# Designing a minibinder against a Cytophagales histidine kinase

The target is a histidine kinase from Cytophagales, possibly just one domain of it.

Target sequence: MRSVLYGVREADAALFSLAENPFGQWLATVVKPLYATRPEVRAMEQNLQAILHAGQALVQQYQRGQIEEARTGLSTVNTYADKMEELLQTLEKAVVV

Starting binder sequence: MSSKREEAAEELLLYLEEIQEEFKALIKKSKKNGKKGQKIIFKLARKFIKQFPEAFELLLEALEEAEEEEEEED

A model of the two together, with the target as the first chain:
């Protein structure tokens, strides 16, 4: 579906918007109400925002051919994703089966 | 040149959109399944959050290959 990508500029906003992103909406409408007192929720919101911001910058760097900047940005995204995974694992363990 | 980079960036954004739409569908399904659904969606959220940097790694590799091919094809 490569041709669908001219809607991409609007999709870029939604993909990288905390409020419109499905992960962000899930955090705000499901996770946060269930775990409002858990510090992990605030940390998850902060990490998701950082991932989205860094990812949006990476797309622009790729489009501009700024490969070295993109490598640095990728390391940043990996760091935030690792932290996010740890936070998700912590909350997953808190869910009673 | 810039066409190759735009194609690679567009493929990344399409892939990220597919990941997010899959997650959105799973959130809806998990609400219907109660607490079992919640546990499953947390495990899937971990998978999906790791797919972001994986997609960017593939994009970076593809951009480097595309630039090398463009130079060689001339």
């Amino acid at each position: 579906m490569r041709s669908v990508l001219y809607g991409v500029r609007e999709a870029d906003a939604a993909l990288f918007s905390l409020a419109e992103n499905p992960f962000g909406q899930w955090l705000a409408t499901v996770v946060k109400p269930l775990y409002a007192t858990r510090p992990e929720v605030r940390a998850m919101e902060q990490n998701l925002q950082a991932i989205l911001h860094a990812g949006q910058a990476l797309v622009q760097q790729y489009q501009r051919g700024q490969i070295e900047e993109a490598r640095t940005g990728l390391s940043t995204v990996n760091t935030y994703a690792d932290k996010m995974e740890e936070l998700l694992q912590t909350l997953e363990k808190a869910v009673v089966v | 040149m810039s066409s190759k980079r735009e194609e690679a960036a567009e493929e990344l954004l399409l892939y990220l959109e597919e990941i997010q739409e899959e997650f959105k569908a799973l959130i809806k399904k998990s609400k219907k399944n109660g607490k079992k659904g919640q546990k499953i969606i947390f495990k899937l959220a971990r998978k999906f959050i790791k797919q972001f940097p994986e997609a960017f790694e593939l994009l970076l590799e593809a951009l480097e290959e595309a630039e090398e091919e463009e130079e060689e094809e001339d």

All structures and binding effects described here are predicted by computation, not measured in a laboratory.

## 1. S30A and I41Q

In the binder's first helix, S30 has no lasting contact with the target. In its second, I41 rests against target W26. Would S30A with I41Q disrupt binding?

No, the pair is predicted to enhance it, and this variant becomes the template, the best design so far and the base for further substitutions. A30 stays out of contact, while Q41 keeps the packing on W26 and adds a hydrogen bond. Tryptophan's ring NH offers a polar partner that isoleucine cannot use, which may explain the gain, though this variant cannot separate the substitutions.

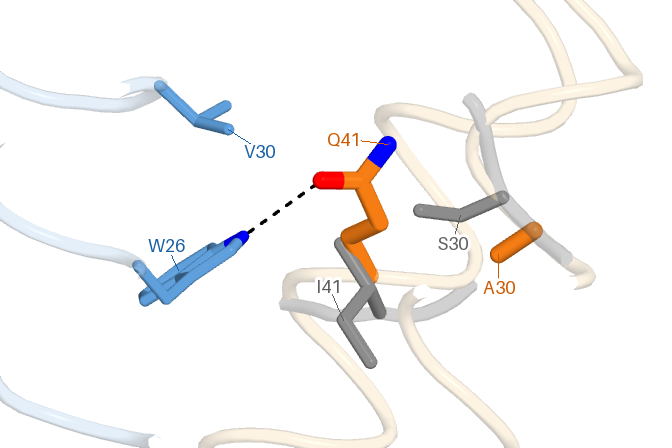
I41Q and S30A near target W26 and V30, with old side chains in gray, new ones in orange and target residues in blue. Here and below, any dashes link polar atoms that lie close in one sampled model; the description keeps to bonds found in a majority of the models.

## 2. E6G and K31E

Both sites are in the binder's first helix: E6 makes no steady contact, and K31 only grazes target T29 and V30. Do E6G and K31E reduce how well the binder holds on?

No, the predicted hold is about the same, so the template stays. G6 remains unengaged, and E31 brushes target W26 and V30. These sites seem too peripheral for even a charge reversal to matter much.

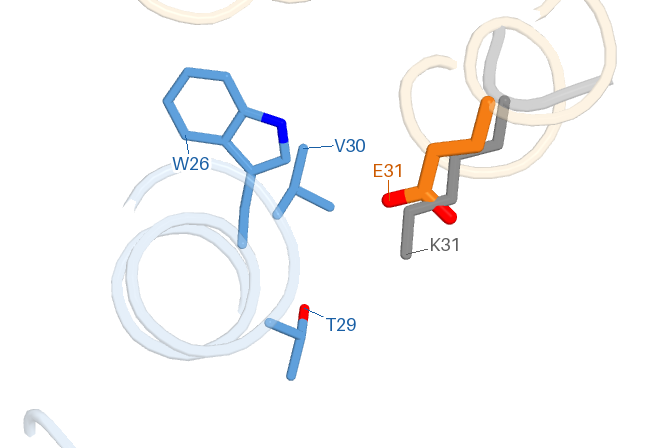
K31E with target W26, T29 and V30.

## 3. K50R and F56L

In the binder's second helix, K50 forms a salt bridge with target E85. F56 lies against target F16, G55, L58, V59 and Y62, with a backbone hydrogen bond to Y62. Are K50R and F56L likely to make the binder stickier?

No, predicted binding is essentially unchanged, and neither is kept. R50 bridges to target D82 and E85 and touches A81. The smaller L56 reaches only target L58 and V77, while binder L60 picks up target A70 and L74. Gains may offset losses.

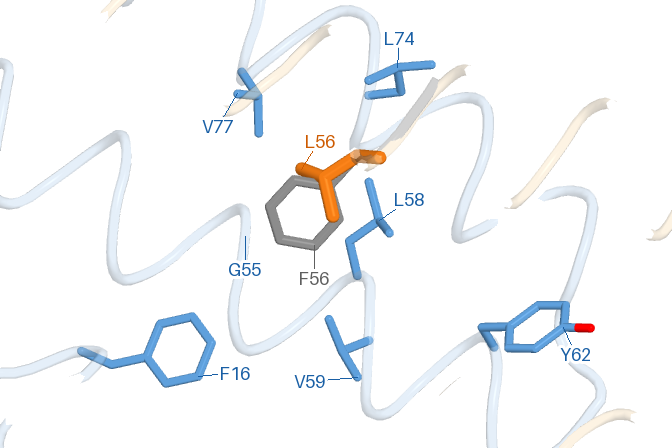
F56L among target F16, G55, L58, V59, Y62, L74 and V77.

## 4. Q38L

Binder Q38, early in the second helix, leans on target L34. What's the verdict on Q38L?

The prediction is indifferent, with no real change, and the template stands. Leucine suits these nonpolar neighbors, touching target V95 as well as L34. However, binder L12 and F56 lose contact with target Y62, which may cancel any benefit.

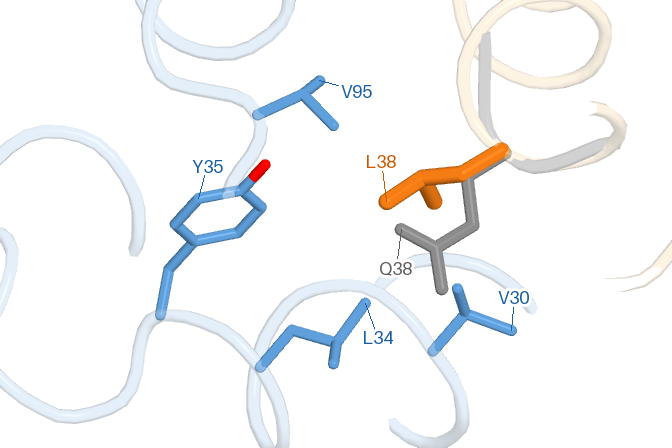
Q38L beside target V30, L34, Y35 and V95.

## 5. M1S

M1 sits in the loop at the binder's N-terminus, with no stable target contact. Would M1S disrupt binding?

No, it enhances predicted binding, and the variant becomes the template. S1 is also out of contact, although binder L60 and E64 now meet target A70 and I67, respectively. Serine often caps the start of a helix, but the contacts do not explain this gain.

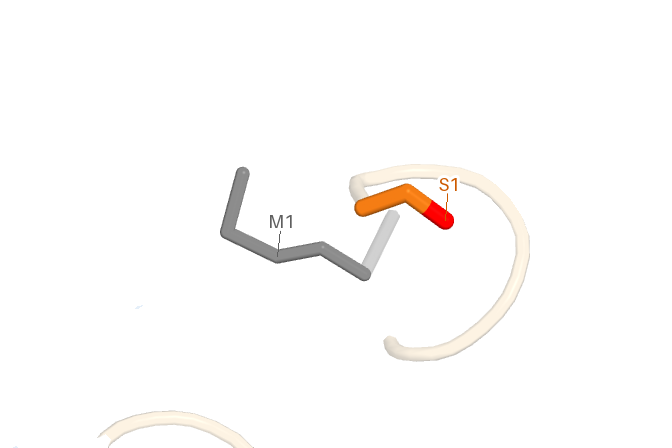
M1S, with no target residue near enough to be drawn.

## 6. Q41I

Binder Q41 both packs against target W26 and hydrogen bonds to it. Does Q41I, a return to the starting residue, reduce the hold?

Yes, the modelled hold is reduced, so Q41 stays. Isoleucine still lies against W26 but cannot make the hydrogen bond, and binder L12 and F56 lose target Y62. Those Y62 contacts also vanish harmlessly in variant 4, making the hydrogen bond the likelier cause. This reversal supports a role for glutamine in the gain of variant 1.

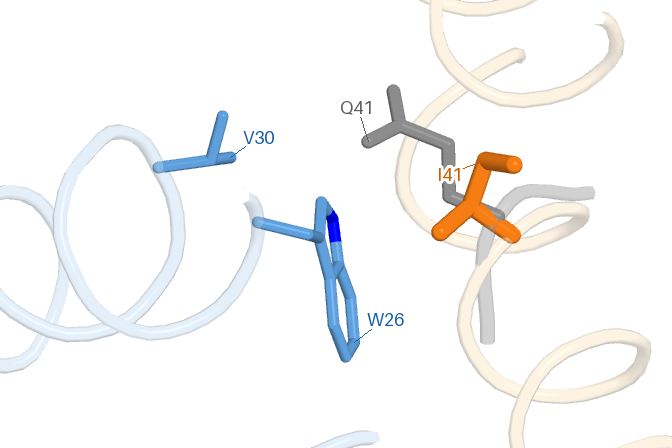
Q41I next to target W26 and V30.

## 7. I27V and L59T

Binder I27, in the first helix, touches target W26, and L59, in the second, touches target Y62. Are I27V and L59T likely to make the binder stickier?

Yes, it is predicted to be much stickier, and this becomes the template. V27 and T59 keep the same aromatic partners, while the contacts that appeared with M1S disappear. The contacts alone do not account for so large a gain. Smaller side chains may let the helices settle better against the rings, but neither substitution can be credited individually.

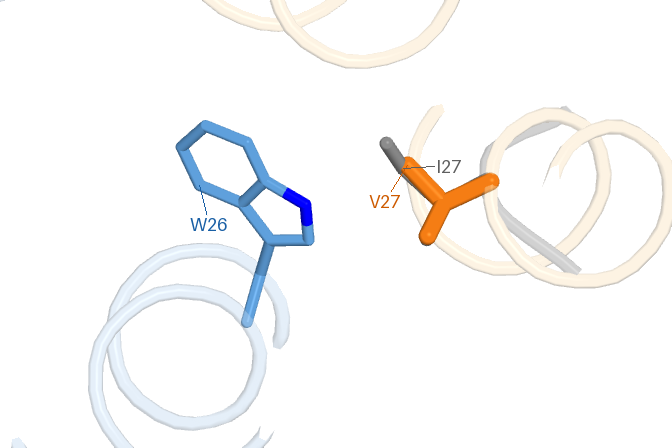
I27V against target W26.

## 8. E17K and K50R

Binder E17, in the first helix, rests on target L15, and K50 has no steady partner in the current template. What's the verdict on E17K with K50R?

Computed binding shows no real change, and neither is adopted. K17 still meets L15, and R50 only skims target E85. Glutamate and lysine both have a nonpolar stretch of side chain, which may be all that L15 needs.

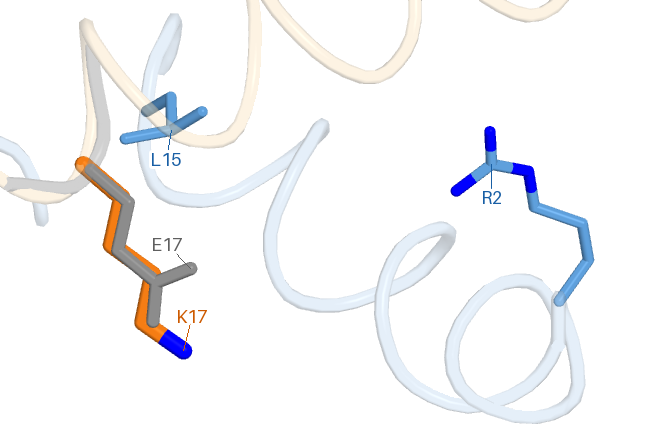
E17K near target R2 and L15.

## 9. L13R

Binder L13, in the first helix, nestles against target D12, F16 and V59. Would L13R disrupt binding?

No, binding looks undisturbed in the prediction, and the template keeps leucine. R13 gives up F16 and V59 but forms a salt bridge with target D12, hydrogen bonds to Q63 and touches L15. This mixed patch seems to accept polar bonds in exchange for hydrophobic packing.

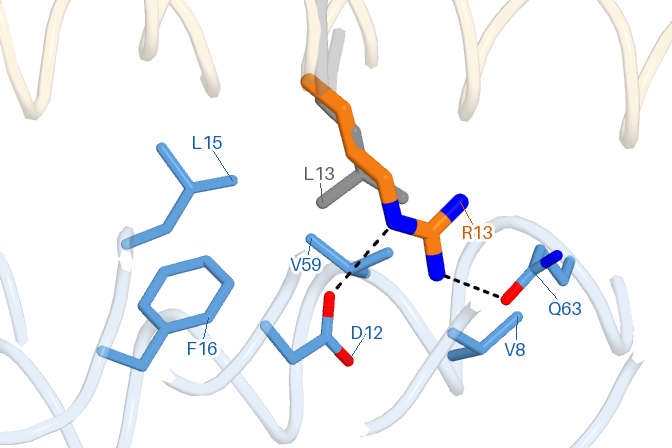
L13R among target V8, D12, L15, F16, V59 and Q63.

## 10. E67V

Binder E67, late in the second helix, has no persistent target contact. Does E67V loosen the binder's hold?

Yes, the predicted hold is weaker, and the variant is discarded. V67 reaches target G65 and I67, but the pose shifts: binder F56 leaves target F16 and V59, and binder R5 trades packing on target Q63 for R64. The new contact at the edge may come at the expense of the overall fit. Valine is also less favorable in helices than glutamate.

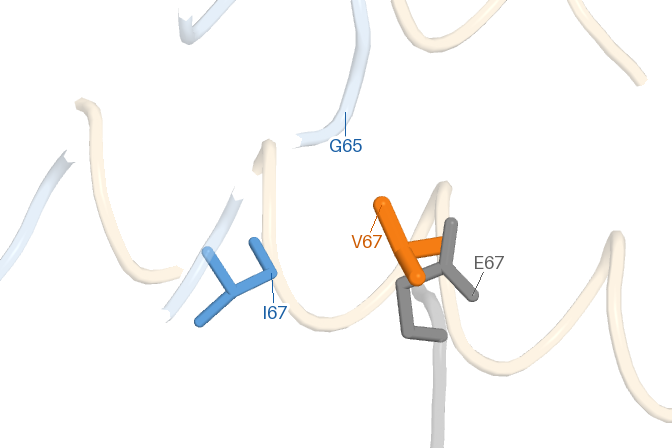
E67V by target G65 and I67, with the old binder laid onto the new pose.

## 11. K43R

Binder K43, in the second helix, makes only glancing contact with target E92. Is K43R likely to make the binder stickier?

No, predicted stickiness is unchanged, so lysine remains. R43 does form a salt bridge with E92. Such pairs often yield little at a surface where water competes, and binder R46 already engages this glutamate.

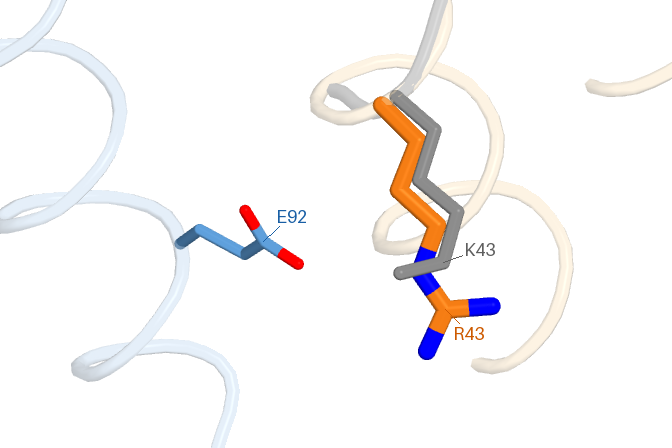
R43 from the K43R substitution, with target E92.

## 12. E17K and Q38L

In the template, binder E17 contacts target L15, and binder Q38 contacts target L34. What's the verdict on combining E17K and Q38L?

The modelled effect is neutral, and the template is retained. K17 keeps L15, and L38 again adds target V95. Consistent with variants 4 and 8, neither the charge at 17 nor extra hydrophobic contact at 38 appears to limit binding.

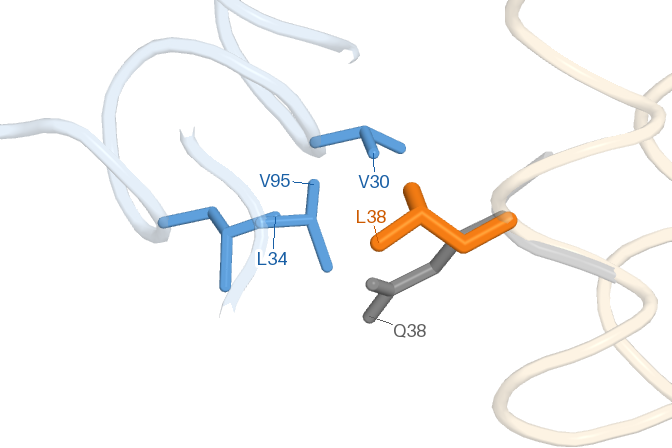
Q38L alongside target V30, L34 and V95.

## 13. K24R

Binder K24, in the first helix, lies against target P22. Would K24R disrupt binding?

No, predicted binding holds steady, and the substitution is not carried forward. R24 makes the same contact. Proline's ring offers a nonpolar surface that the stem of either long side chain can probably cover equally well.

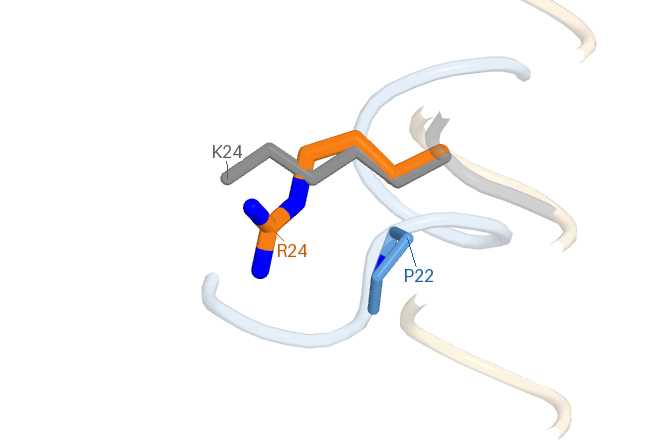
K24R beside target P22.

## 14. L63V

Binder L63, in the second helix, packs against target Y62 and I67. Does L63V reduce how well the binder holds on?

No, the computed hold is unaffected, and leucine stays. V63 reaches both partners. Binder L60 lets go of target I67 while binder E64 and E67 move onto it, so neighbors may compensate for the shorter side chain.

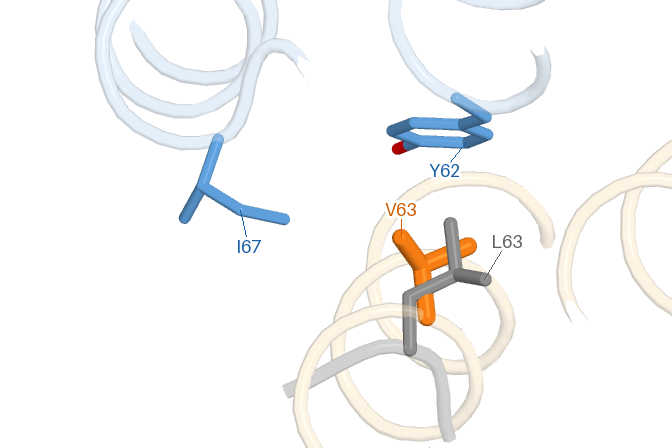
L63V with target Y62 and I67.

## 15. V27M and T59Q

Binder V27 sits against target W26, and binder T59 against target Y62. Are V27M and T59Q likely to make the binder stickier?

No, it is expected to be less sticky, and the template is unchanged. M27 and Q59 still touch the same rings, but binder L16, E17 and F23 lose target F16, L15 and W26, respectively. Longer side chains may prop the first helix away from the target. That fits variant 7, although the two positions again change together.

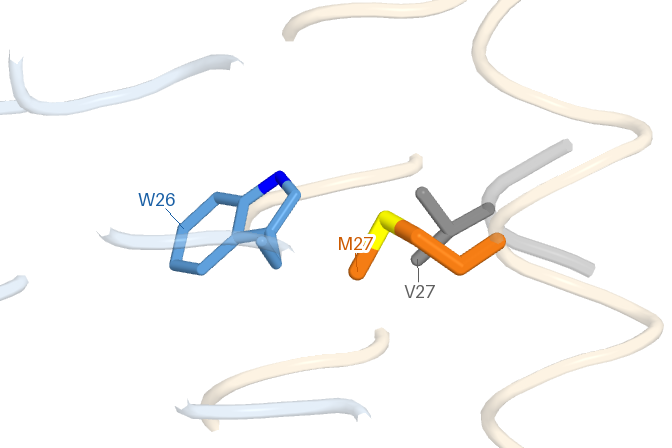
V27M at target W26.

## 16. Q20H and E57I

Binder Q20, in the first helix, packs on target L15 and P22 and hydrogen bonds to the L15 backbone. Binder E57, in the second, touches target L74. What's the verdict on Q20H with E57I?

The prediction shows no real change, so both are set aside. H20 preserves the packing and hydrogen bonds to target N21 instead, while I57 still meets L74. One polar link may stand in for another, and a more hydrophobic residue at 57 brings no evident reward.

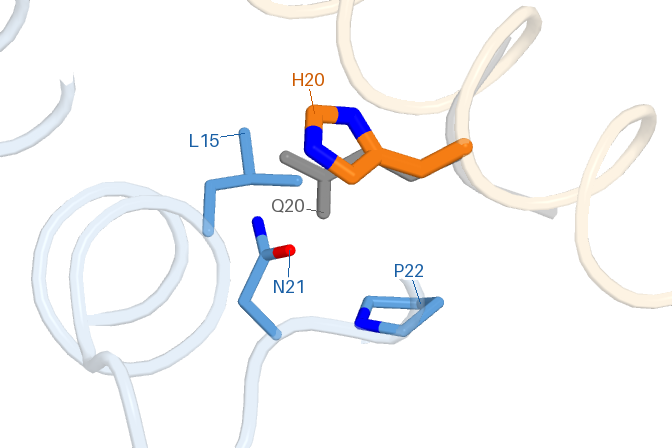
Q20H near target L15, N21 and P22.

## 17. R5L and Q20R

Binder R5, early in the first helix, touches target Q63 and G65 and hydrogen bonds to the Q63 backbone. Binder Q20 bonds to the backbone of target L15 and rests on L15 and P22. Would R5L and Q20R disrupt binding?

Yes, predicted binding suffers, and the variant is dropped. L5 retains only G65, and R20 keeps its packing without a hydrogen bond. Binder L16 also slips off target F16, and binder E17 off target L15. Losing these polar anchors plausibly unsettles the helix, though either substitution could be responsible.

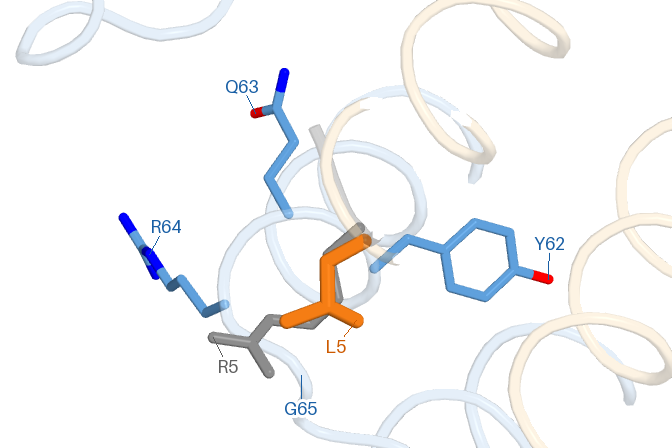
R5L by target Y62, Q63, R64 and G65.

## 18. K35P

Binder K35, at the beginning of the second helix, has no regular contact with the target. Does K35P weaken the hold?

No, the predicted hold is much the same, and the template stands. P35 also stays clear of the target. Proline is often tolerated in a helix's first turn, where no backbone NH is needed for helical hydrogen bonding.

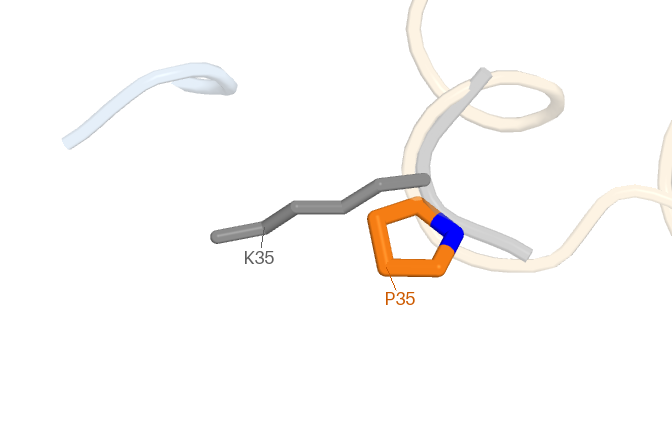
K35P, with no target residue within drawing range.

## What the predictions favor

The best design overall is variant 7, carrying M1S, I27V, S30A, I41Q and L59T. It is predicted to bind far better than the starting design, with a confidently modelled interface.

Final binder sequence: SSSKREEAAEELLLYLEEIQEEFKALVKKAKKNGKKGQKIQFKLARKFIKQFPEAFELTLEALEEAEEEEEEED

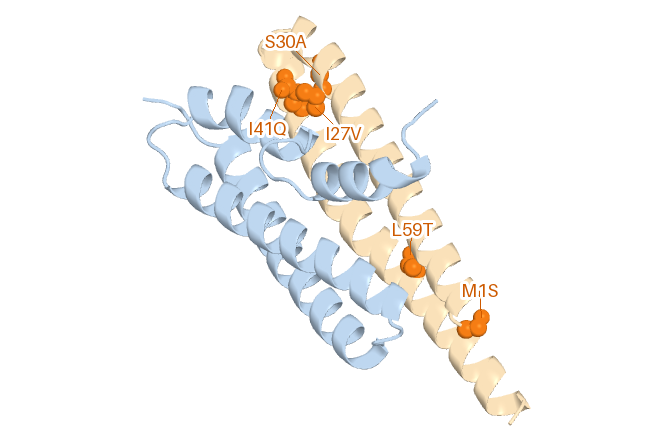
The final complex, with the target in pale blue, the binder in pale orange and side chains that differ from the start as orange spheres.

The modelled interface is largely hydrophobic. Binder F23, F42, A45, F48 and I49 cover the target surface around F23, W26, M84 and L88. Binder L12, L13, L16, F52, F56, L60 and L63 cover the region spanning target F16, I51, V59, Y62 and I67. Binder R46 pairs with target E85 and E92, and binder E64 with target R71. Most of these positions are untested, so their importance is inferred from contacts.

The predictions favor a glutamine at binder position 41 that can hydrogen bond to target W26, and the compact pair V27 and T59 against target W26 and Y62. They also favor serine over methionine at the binder's N-terminus, for unclear reasons, and keeping hydrogen-bonding side chains at binder positions 5 and 20. Binder positions 13, 17, 24, 38, 43 and 63 accept the alternatives tried without predicted benefit.

The predictions argue against isoleucine at binder position 41, valine at 67, the longer M27 and Q59 pair, and L5 combined with R20. Extra salt bridges or hydrophobic contacts at the rim do not by themselves improve predicted binding. This target appears to reward a close fit around its aromatic rings, secured by well-placed hydrogen bonds.